Interviewer: The target is a transcriptional regulator of the AlpA family, from Eubacteriales, and the binder is a nanobody.
Target sequence: MKKSIYTSYDELPLLLNVKQLADLLGVSDSSVYELIQEDGFPSLRIGKRIVIPKEELRVWISARTKEVQ
Starting nanobody sequence: QVQLVESGGGSVQAGGSLRLSCAASGSTSNVNAYGWFRQAPGKEREGVAALLVVFGITYYANSVKGRFTVSLDNAKNTVYLQMNSLKPEDTALYYCAAATPFRLRLLDPSAYDYWGQGTQVTVSA

The predicted pose of the binder on its target:
Amino acid sequence: MKKSIYTSYDELPLLLNVKQLADLLGVSDSSVYELIQEDGFPSLRIGKRIVIPKEELRVWISARTKEVQ
Amino acid sequence: QVQLVESGGGSVQAGGSLRLSCAASGSTSNVNAYGWFRQAPGKEREGVAALLVVFGITYYANSVKGRFTVSLDNAKNTVYLQMNSLKPEDTALYYCAAATPFRLRLLDPSAYDYWGQGTQVTVSA
């Protein structure tokens, strides 16, 4: 199954939902829910919905990936 | 399914430069990361450089920082490795790799699903 519809940062919505993040990362929705529970992951709750700001996501990804290399 | 074809390898004297190219084809919109790896005879394949496609973030092995630059031309689906100030220890078969799911360890070969055939780089003293 094709998982990603995004090819560049500018194409990302300002706030991603769980499904959009799963599609971006090419992983399952359940994997995203596990990721959201990591320390410092930049999720926000708006009512019952979880959203992820793309700018904070980029910062978190950069820091986390550089930590493990 | 992603196909990767490397080119640009060759022989150069120490201090020289080479630019490797990796042409990606197939389901390239699914690729989250591209990586460059190298393997010298009798050694394990090691990560050299990697790039996250959407975020444009790059990573380098300590041994190549400041000398190598990875980049992506999205319009051409081509990944480049610019190698400057080459040393004999850079001599290796260089591979391009692509990962479809996001993975954290981008300089680890196990993070990658698709591999090219490799292009030889030989740096003489």
The structures are computed, and so is every outcome: each one is a predicted change in binding, not a measurement.

Interviewer: Counting each chain straight through from its first residue, take the first mutant, Leu106→Gln/Leu107→Thr, in CDR3. How would it likely fare against the target, relative to the starting design?

Designer: Likely far worse, by the prediction, so the starting design stays the current lead. In it, the backbones of binder Leu106 and Leu107 each hydrogen-bond to the target's last residue, Gln69. In the mutant both bonds are gone: Gln106 only grazes target Thr65, and Thr107 has no steady contact. Binder Asn74, in the framework, also loses its hydrogen bond to the backbone of target Thr7. The lost bonds were made by the backbone, so the new polar side chains probably act indirectly, by changing how the loop sits.

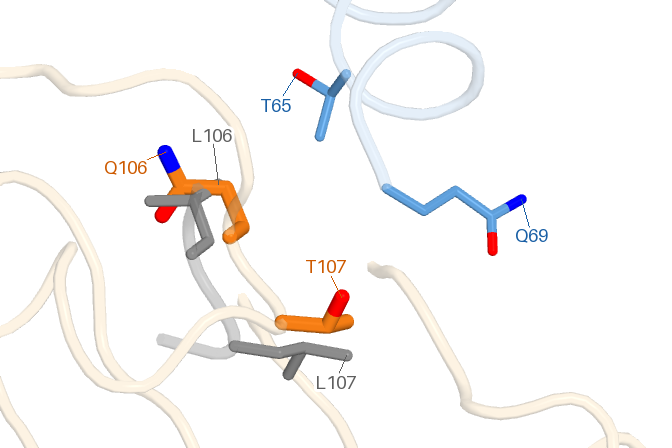
Leu106→Gln/Leu107→Thr in the binder, with target residues Thr65 and Gln69; the old side chains are gray, the new ones orange and the target's residues blue. These views use one predicted model apiece and draw its polar contacts as dashes; the discussion ignores those that don't recur across predictions.

Interviewer: Next, Phe55→Val in CDR2 together with Arg105→Lys in CDR3, on the current lead. Would you class that mutant as affinity-enhancing, affinity-reducing or neutral?

Designer: Affinity-reducing, and strongly so in the prediction; the current lead is unchanged. Phe55 lies against the target's Tyr9, Leu12, Leu24, Leu57, Arg58 and Ile61. Val55 keeps only the backbone hydrogen bond to Arg58. Lys105 merely brushes target Val68, where Arg105 makes a fuller contact. A likely reason is that valine is too small to cover the greasy patch that the phenylalanine ring fills, though the pair doesn't show how much each change costs.

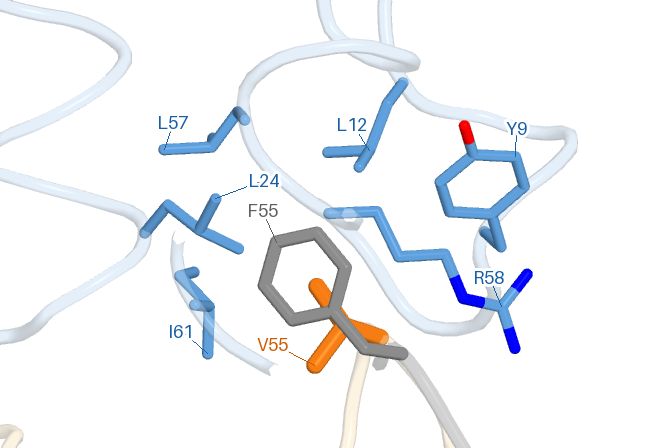
Phe55→Val in the binder, with target residues Tyr9, Leu12, Leu24, Leu57, Arg58 and Ile61.

Interviewer: Now Phe102→Leu/Leu104→Phe, both in CDR3. What happens to binding?

Designer: Binding is predicted to decrease, plainly though not drastically, and the current lead stays. Leu102 keeps the backbone-to-backbone hydrogen bond with target Leu25 and still touches that residue, but it loses Phe102's contacts with Ile61 and Thr65. Phe104 does the opposite: it keeps Leu104's contact with target Arg64 and its backbone bond to Gln69, and adds Trp60 and Thr65. Perhaps the ring lost at 102 matters more than the ring gained at 104, but the two changes aren't separated here.

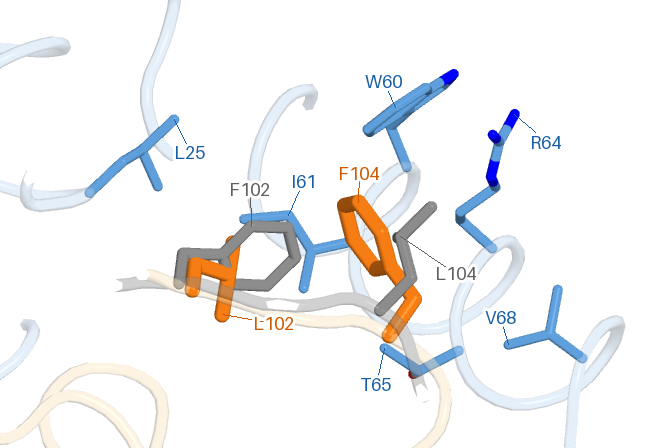
Phe102→Leu/Leu104→Phe in the binder, with target residues Leu25, Trp60, Ile61, Arg64, Thr65 and Val68.

Interviewer: Back to position 55, with Phe55→Trp in CDR2 and Pro101→Ile in CDR3. Does this mutant retain less affinity than the current lead?

Designer: No, it is predicted to hold more, and it becomes the current lead, carrying Trp55 and Ile101. The contacts hardly explain the gain. Trp55 touches the same six target residues as Phe55 and keeps the backbone bond to Arg58, while residue 101 grazes Leu25, Gly26 and Val27 before and after. Tryptophan's larger aromatic surface may fill the same patch more fully, but that is a guess.

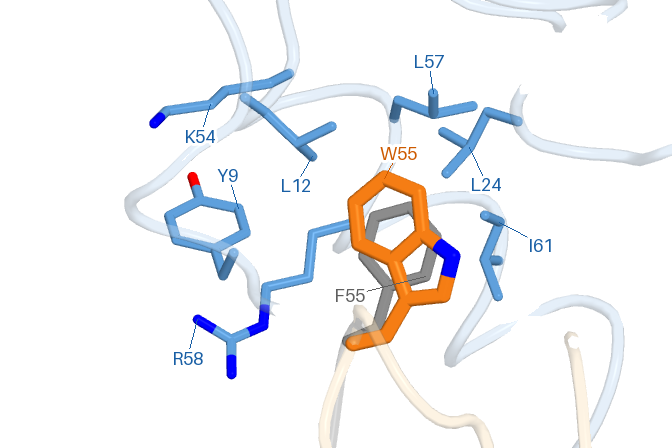
Phe55→Trp in the binder, with target residues Tyr9, Leu12, Leu24, Leu57, Arg58 and Ile61.

Interviewer: On that new lead, what's the verdict on Arg105→Thr/Leu107→Pro in CDR3?

Designer: Unfavorable: much weaker binding is predicted, so the current lead stands. The Arg105 side chain hydrogen-bonds to the backbone of target Val68 and lies against that residue; Thr105 keeps only the second contact. Pro107 loses the backbone bond to target Gln69. Further off, binder Tyr59 loses its hydrogen bond and its packing with target Thr65. Threonine is shorter and uncharged, and proline stiffens the chain, so either change could plausibly disturb this edge.

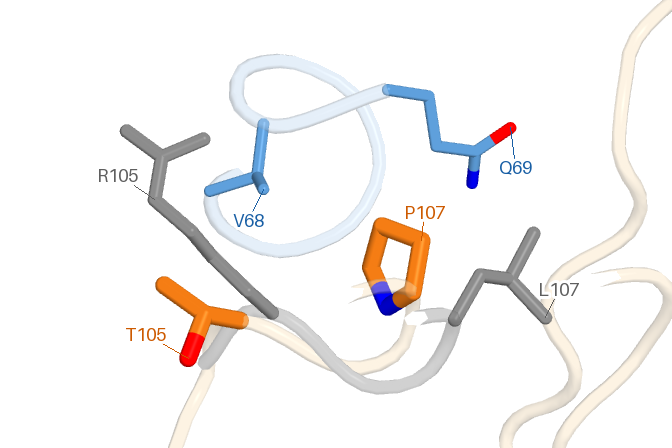
Arg105→Thr/Leu107→Pro in the binder, with target residues Val68 and Gln69.

Interviewer: Then a pair of hydrophobic swaps, Val54→Ile in CDR2 and Ile101→Phe in CDR3. Compared with the current lead, has binding improved?

Designer: No, binding is predicted to decline, and by a wide margin; the lead doesn't change. The contacts don't account for so large a drop. Ile54 keeps the backbone-to-backbone bond with target Tyr9 and still touches Thr7, Ser8, Leu12 and Leu24, losing only Tyr6. Phe101 still grazes Leu25 and Gly26 but no longer Val27. Both new side chains are bulkier, so crowding is possible, but nothing in the contacts confirms it.

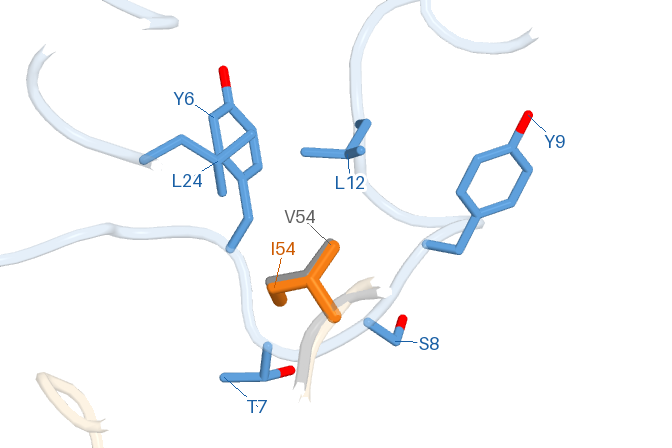
Val54→Ile in the binder, with target residues Tyr6, Thr7, Ser8, Tyr9, Leu12 and Leu24.

Interviewer: Suppose the nanobody carries Trp55→Phe in CDR2 and Leu104→Phe in CDR3. How would it fare against the current lead?

Designer: Likely about on par, by the prediction, so the current lead is kept, with Trp55 and Leu104. Phe55 loses contact with target Leu12 but keeps Tyr9, Leu24, Leu57, Arg58 and Ile61. Phe104 keeps Arg64 and the backbone bond to Gln69, and adds Leu35, Trp60 and Thr65. A smaller ring at 55 and a new ring at 104 may simply offset each other.

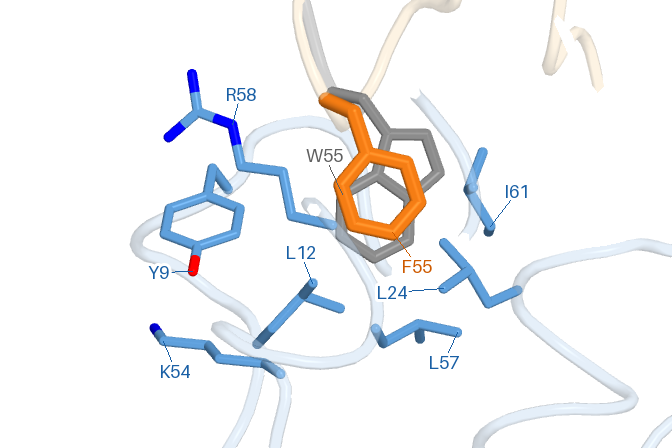
Trp55→Phe in the binder, with target residues Tyr9, Leu12, Leu24, Leu57, Arg58 and Ile61.

Interviewer: And Val53→Ser in CDR2 with Ile101→Val in CDR3: enhancing, reducing or neutral?

Designer: Neutral, as predicted, and the current lead remains. Residue 53 only grazes target Thr7, as valine or as serine. Residue 101 lightly touches Leu25, Gly26 and Val27 in both versions. With so little contact at either position, small side chains probably have little to gain or lose.

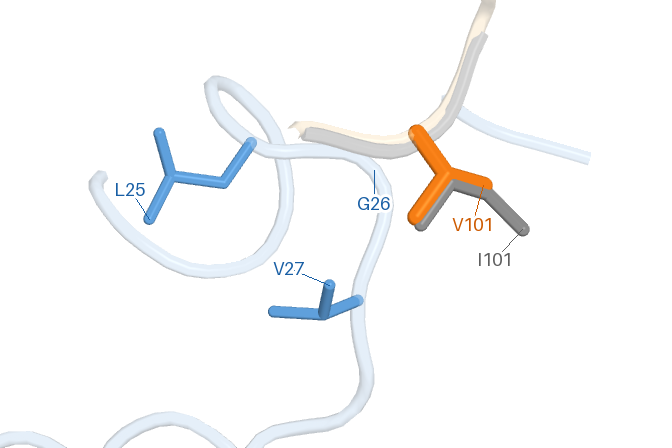
Ile101→Val in the binder, with target residues Leu25, Gly26 and Val27.

Interviewer: Next is Ile57→Phe in CDR2 with Ile101→Pro in CDR3, which restores the starting residue at 101. What happens to binding?

Designer: Binding is predicted to increase, and this mutant becomes the current lead, with Trp55, Phe57 and Pro101. Ile57 touches only the target's Ser62, whereas Phe57 also reaches Arg58 and Ile61. Residue 101 makes the same light contacts as before. The larger aromatic side chain plausibly covers more of the target's helix, though the two changes were only tried together.

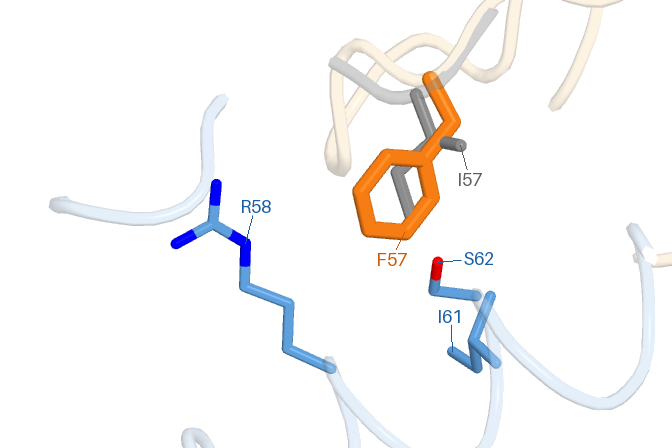
Ile57→Phe in the binder, with target residues Arg58, Ile61 and Ser62.

Interviewer: Moving to CDR1, does Ser29→Tyr/Asn30→Ser retain less affinity than the current lead?

Designer: No, it is predicted to retain about the same, so the lead stays as it was. Tyr29 grazes target Ser4 just as Ser29 does. Asn30 lightly touches Lys2, Lys3 and Ser4, and Ser30 only Ser4. These contacts are slight to begin with, which probably explains why changing them matters little.

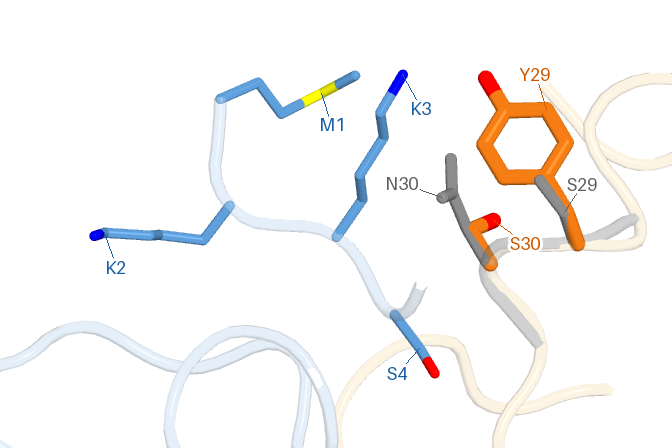
Ser29→Tyr/Asn30→Ser in the binder, with target residues Met1, Lys2, Lys3 and Ser4.

Interviewer: What's the verdict on Ser29→Gln in CDR1 with Phe57→Ser in CDR2?

Designer: Unfavorable: the prediction is much weaker binding, and the current lead holds. Gln29 gains a contact with target Lys3, but Ser57 has no steady contact with the target, where Phe57 meets Arg58, Ile61 and Ser62. Serine is small and polar and can't replace that aromatic surface, which is the likelier source of the loss, although Gln29 came with it.

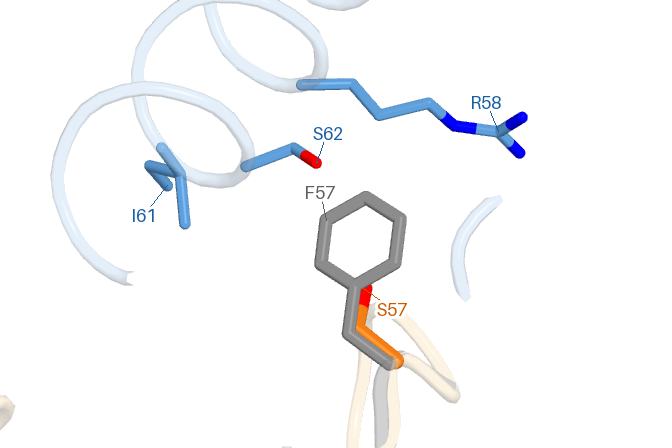
Phe57→Ser in the binder, with target residues Arg58, Ile61 and Ser62.

Interviewer: Now Val53→Tyr in CDR2 and Pro101→Gln in CDR3. Is binding improved over the current lead?

Designer: No, it is predicted to decline, plainly, and the lead is unchanged. Tyr53 does gain something: a hydrogen bond to the backbone of target Thr7, and packing against that residue. But its neighbor, binder Val54, loses its backbone-to-backbone bond with target Tyr9 and its contacts with Leu12 and Leu24. Gln101 still grazes Leu25 and Gly26, but not Val27. Perhaps the bulky tyrosine displaces Val54, costing more than it brings.

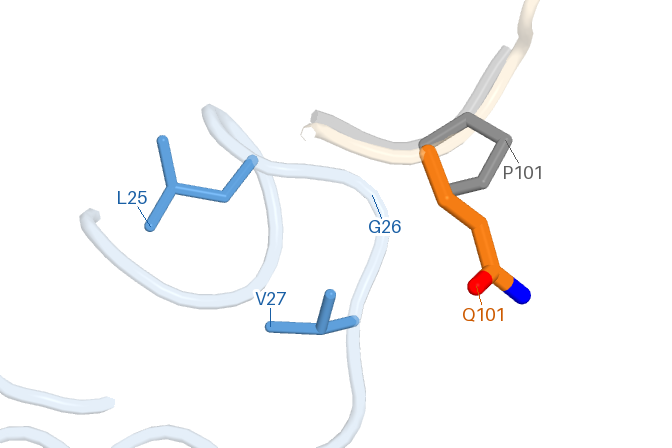
Pro101→Gln in the binder, with target residues Leu25, Gly26 and Val27.

Interviewer: How would Ser27→Arg in CDR1 with Leu104→Ala in CDR3 fare, relative to the current lead?

Designer: Likely on par, by the prediction, so the lead stays. Arg27 merely grazes target Met1, where Ser27 has no steady contact. Ala104 gives up Leu104's packing against target Arg64 but keeps the backbone bond to Gln69. That surviving bond may be why trimming the side chain costs so little.

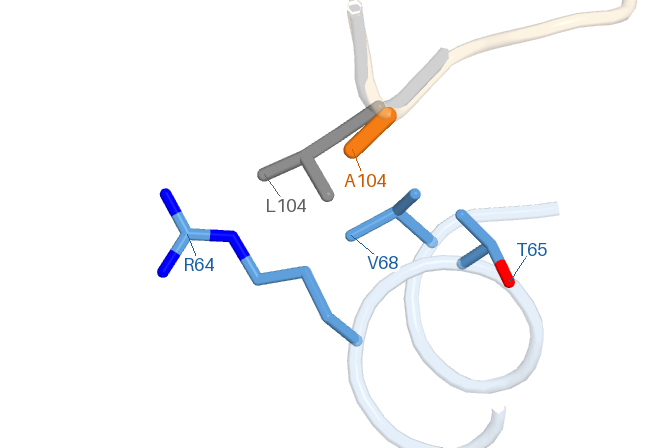
Leu104→Ala in the binder, with target residues Arg64, Thr65 and Val68.

Interviewer: Class this one for me: Phe57→Asn in CDR2 with Arg105→Asp in CDR3.

Designer: Affinity-reducing, by a large predicted margin; the current lead stands. Asn57 gains a hydrogen bond to target Ser62 but loses Phe57's packing on Arg58, Ile61 and Ser62. Asp105 only brushes Val68, without Arg105's hydrogen bond to that residue's backbone. The backbone bonds from binder Leu106 and Leu107 to target Gln69 disappear too. Asparagine lacks the ring and aspartate reverses the charge, so both may contribute.

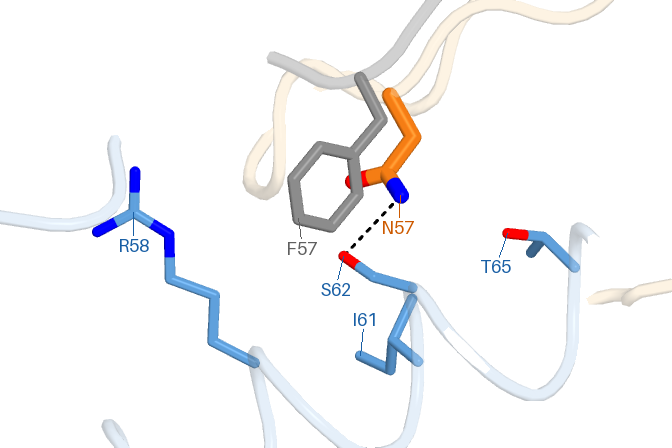
Phe57→Asn in the binder, with target residues Arg58, Ile61, Ser62 and Thr65.

Interviewer: Then Asn32→Arg in CDR1 with Leu104→Phe in CDR3. What happens to binding?

Designer: Binding is predicted to increase, and the current lead now carries Arg32, Trp55, Phe57 and Phe104. Asn32 only grazes the target's Leu24, Leu25 and Gly26. The Arg32 side chain hydrogen-bonds to the backbones of Lys2, Asp23 and Leu24, and packs against Ser4, Leu25 and Gly26. Phe104 keeps Arg64 and the backbone bond to Gln69 while adding Leu35, Trp60 and Thr65. Arginine's length and its capacity for several hydrogen bonds suit this spot, but the gain belongs to the pair.

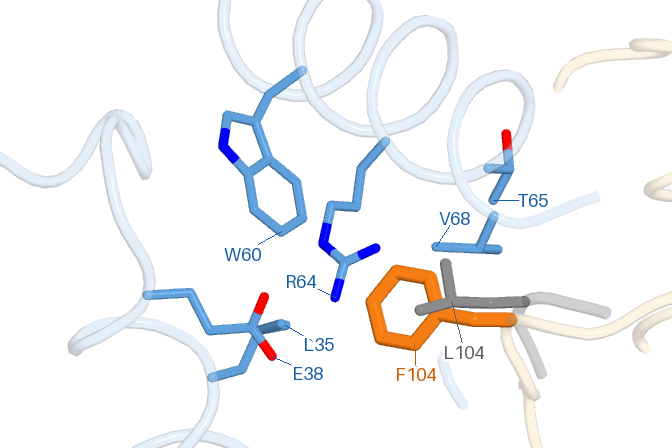
Leu104→Phe in the binder, with target residues Leu35, Trp60, Arg64, Thr65 and Val68.

Interviewer: Last, Arg32→Ser in CDR1 with Phe57→Thr in CDR2. Does it retain less affinity than the current lead?

Designer: Yes, it is predicted to retain far less, and the lead is kept. The model no longer settles on a reliable arrangement of the two proteins, so there are no new contacts to compare. What is removed is clear: Arg32's hydrogen bonds to the target's Lys2, Asp23 and Leu24, and Phe57's packing on Arg58, Ile61 and Ser62. Two small polar side chains probably can't make up for both.

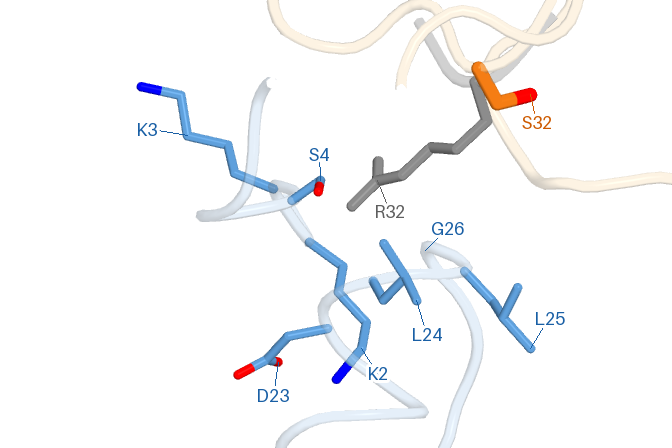
Arg32→Ser in the binder, with target residues Lys2, Lys3, Ser4, Asp23, Leu24, Leu25 and Gly26.

Interviewer: So which design finishes as the best?

Designer: The mutant with Arg32, Trp55, Phe57 and Phe104, predicted to bind far better than the starting design.
Final nanobody sequence: QVQLVESGGGSVQAGGSLRLSCAASGSTSNVRAYGWFRQAPGKEREGVAALLVVWGFTYYANSVKGRFTVSLDNAKNTVYLQMNSLKPEDTALYYCAAATPFRFRLLDPSAYDYWGQGTQVTVSA

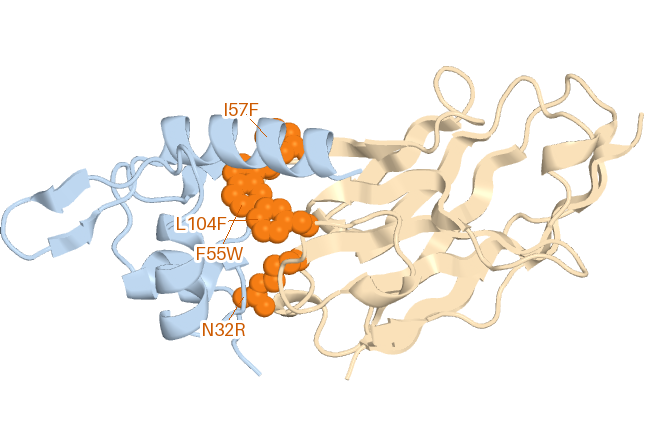
The whole final complex, with the target pale blue, the binder pale orange and the side chains that differ from the start shown as orange spheres.

Interviewer: What, then, does this target want from a binder?

Designer: The predictions favor broad aromatic side chains in CDR2. Position 55 wants a large ring against the target's Tyr9, Leu24, Leu57, Arg58 and Ile61: tryptophan or phenylalanine serves, while valine appears in a far weaker pair. Position 57 favors phenylalanine over Arg58, Ile61 and Ser62; serine, asparagine and threonine each appear in a much weaker mutant, though never alone.

In CDR1, position 32 favors arginine, which reaches the backbones of Lys2, Asp23 and Leu24. Positions 27, 29 and 30 look more forgiving.

In CDR3, the predictions favor keeping Arg105, since lysine, threonine and aspartate all came in far weaker pairs, and keeping Leu106 and Leu107, whose backbones bond to Gln69. Phe102 also looks worth keeping. Position 104 is flexible: phenylalanine adds contacts, but its mutants came out worse, level and better depending on the partner change, and alanine came in a neutral pair.

As for what to avoid, bulk beside the target's Thr7 looks risky: Val54→Ile and Val53→Tyr both came in weaker pairs, while serine at 53 came in a neutral one. Position 101 accepts proline, isoleucine or valine, with phenylalanine and glutamine in doubt. Most changes were tried in pairs, so these are leanings to test one at a time, not rules.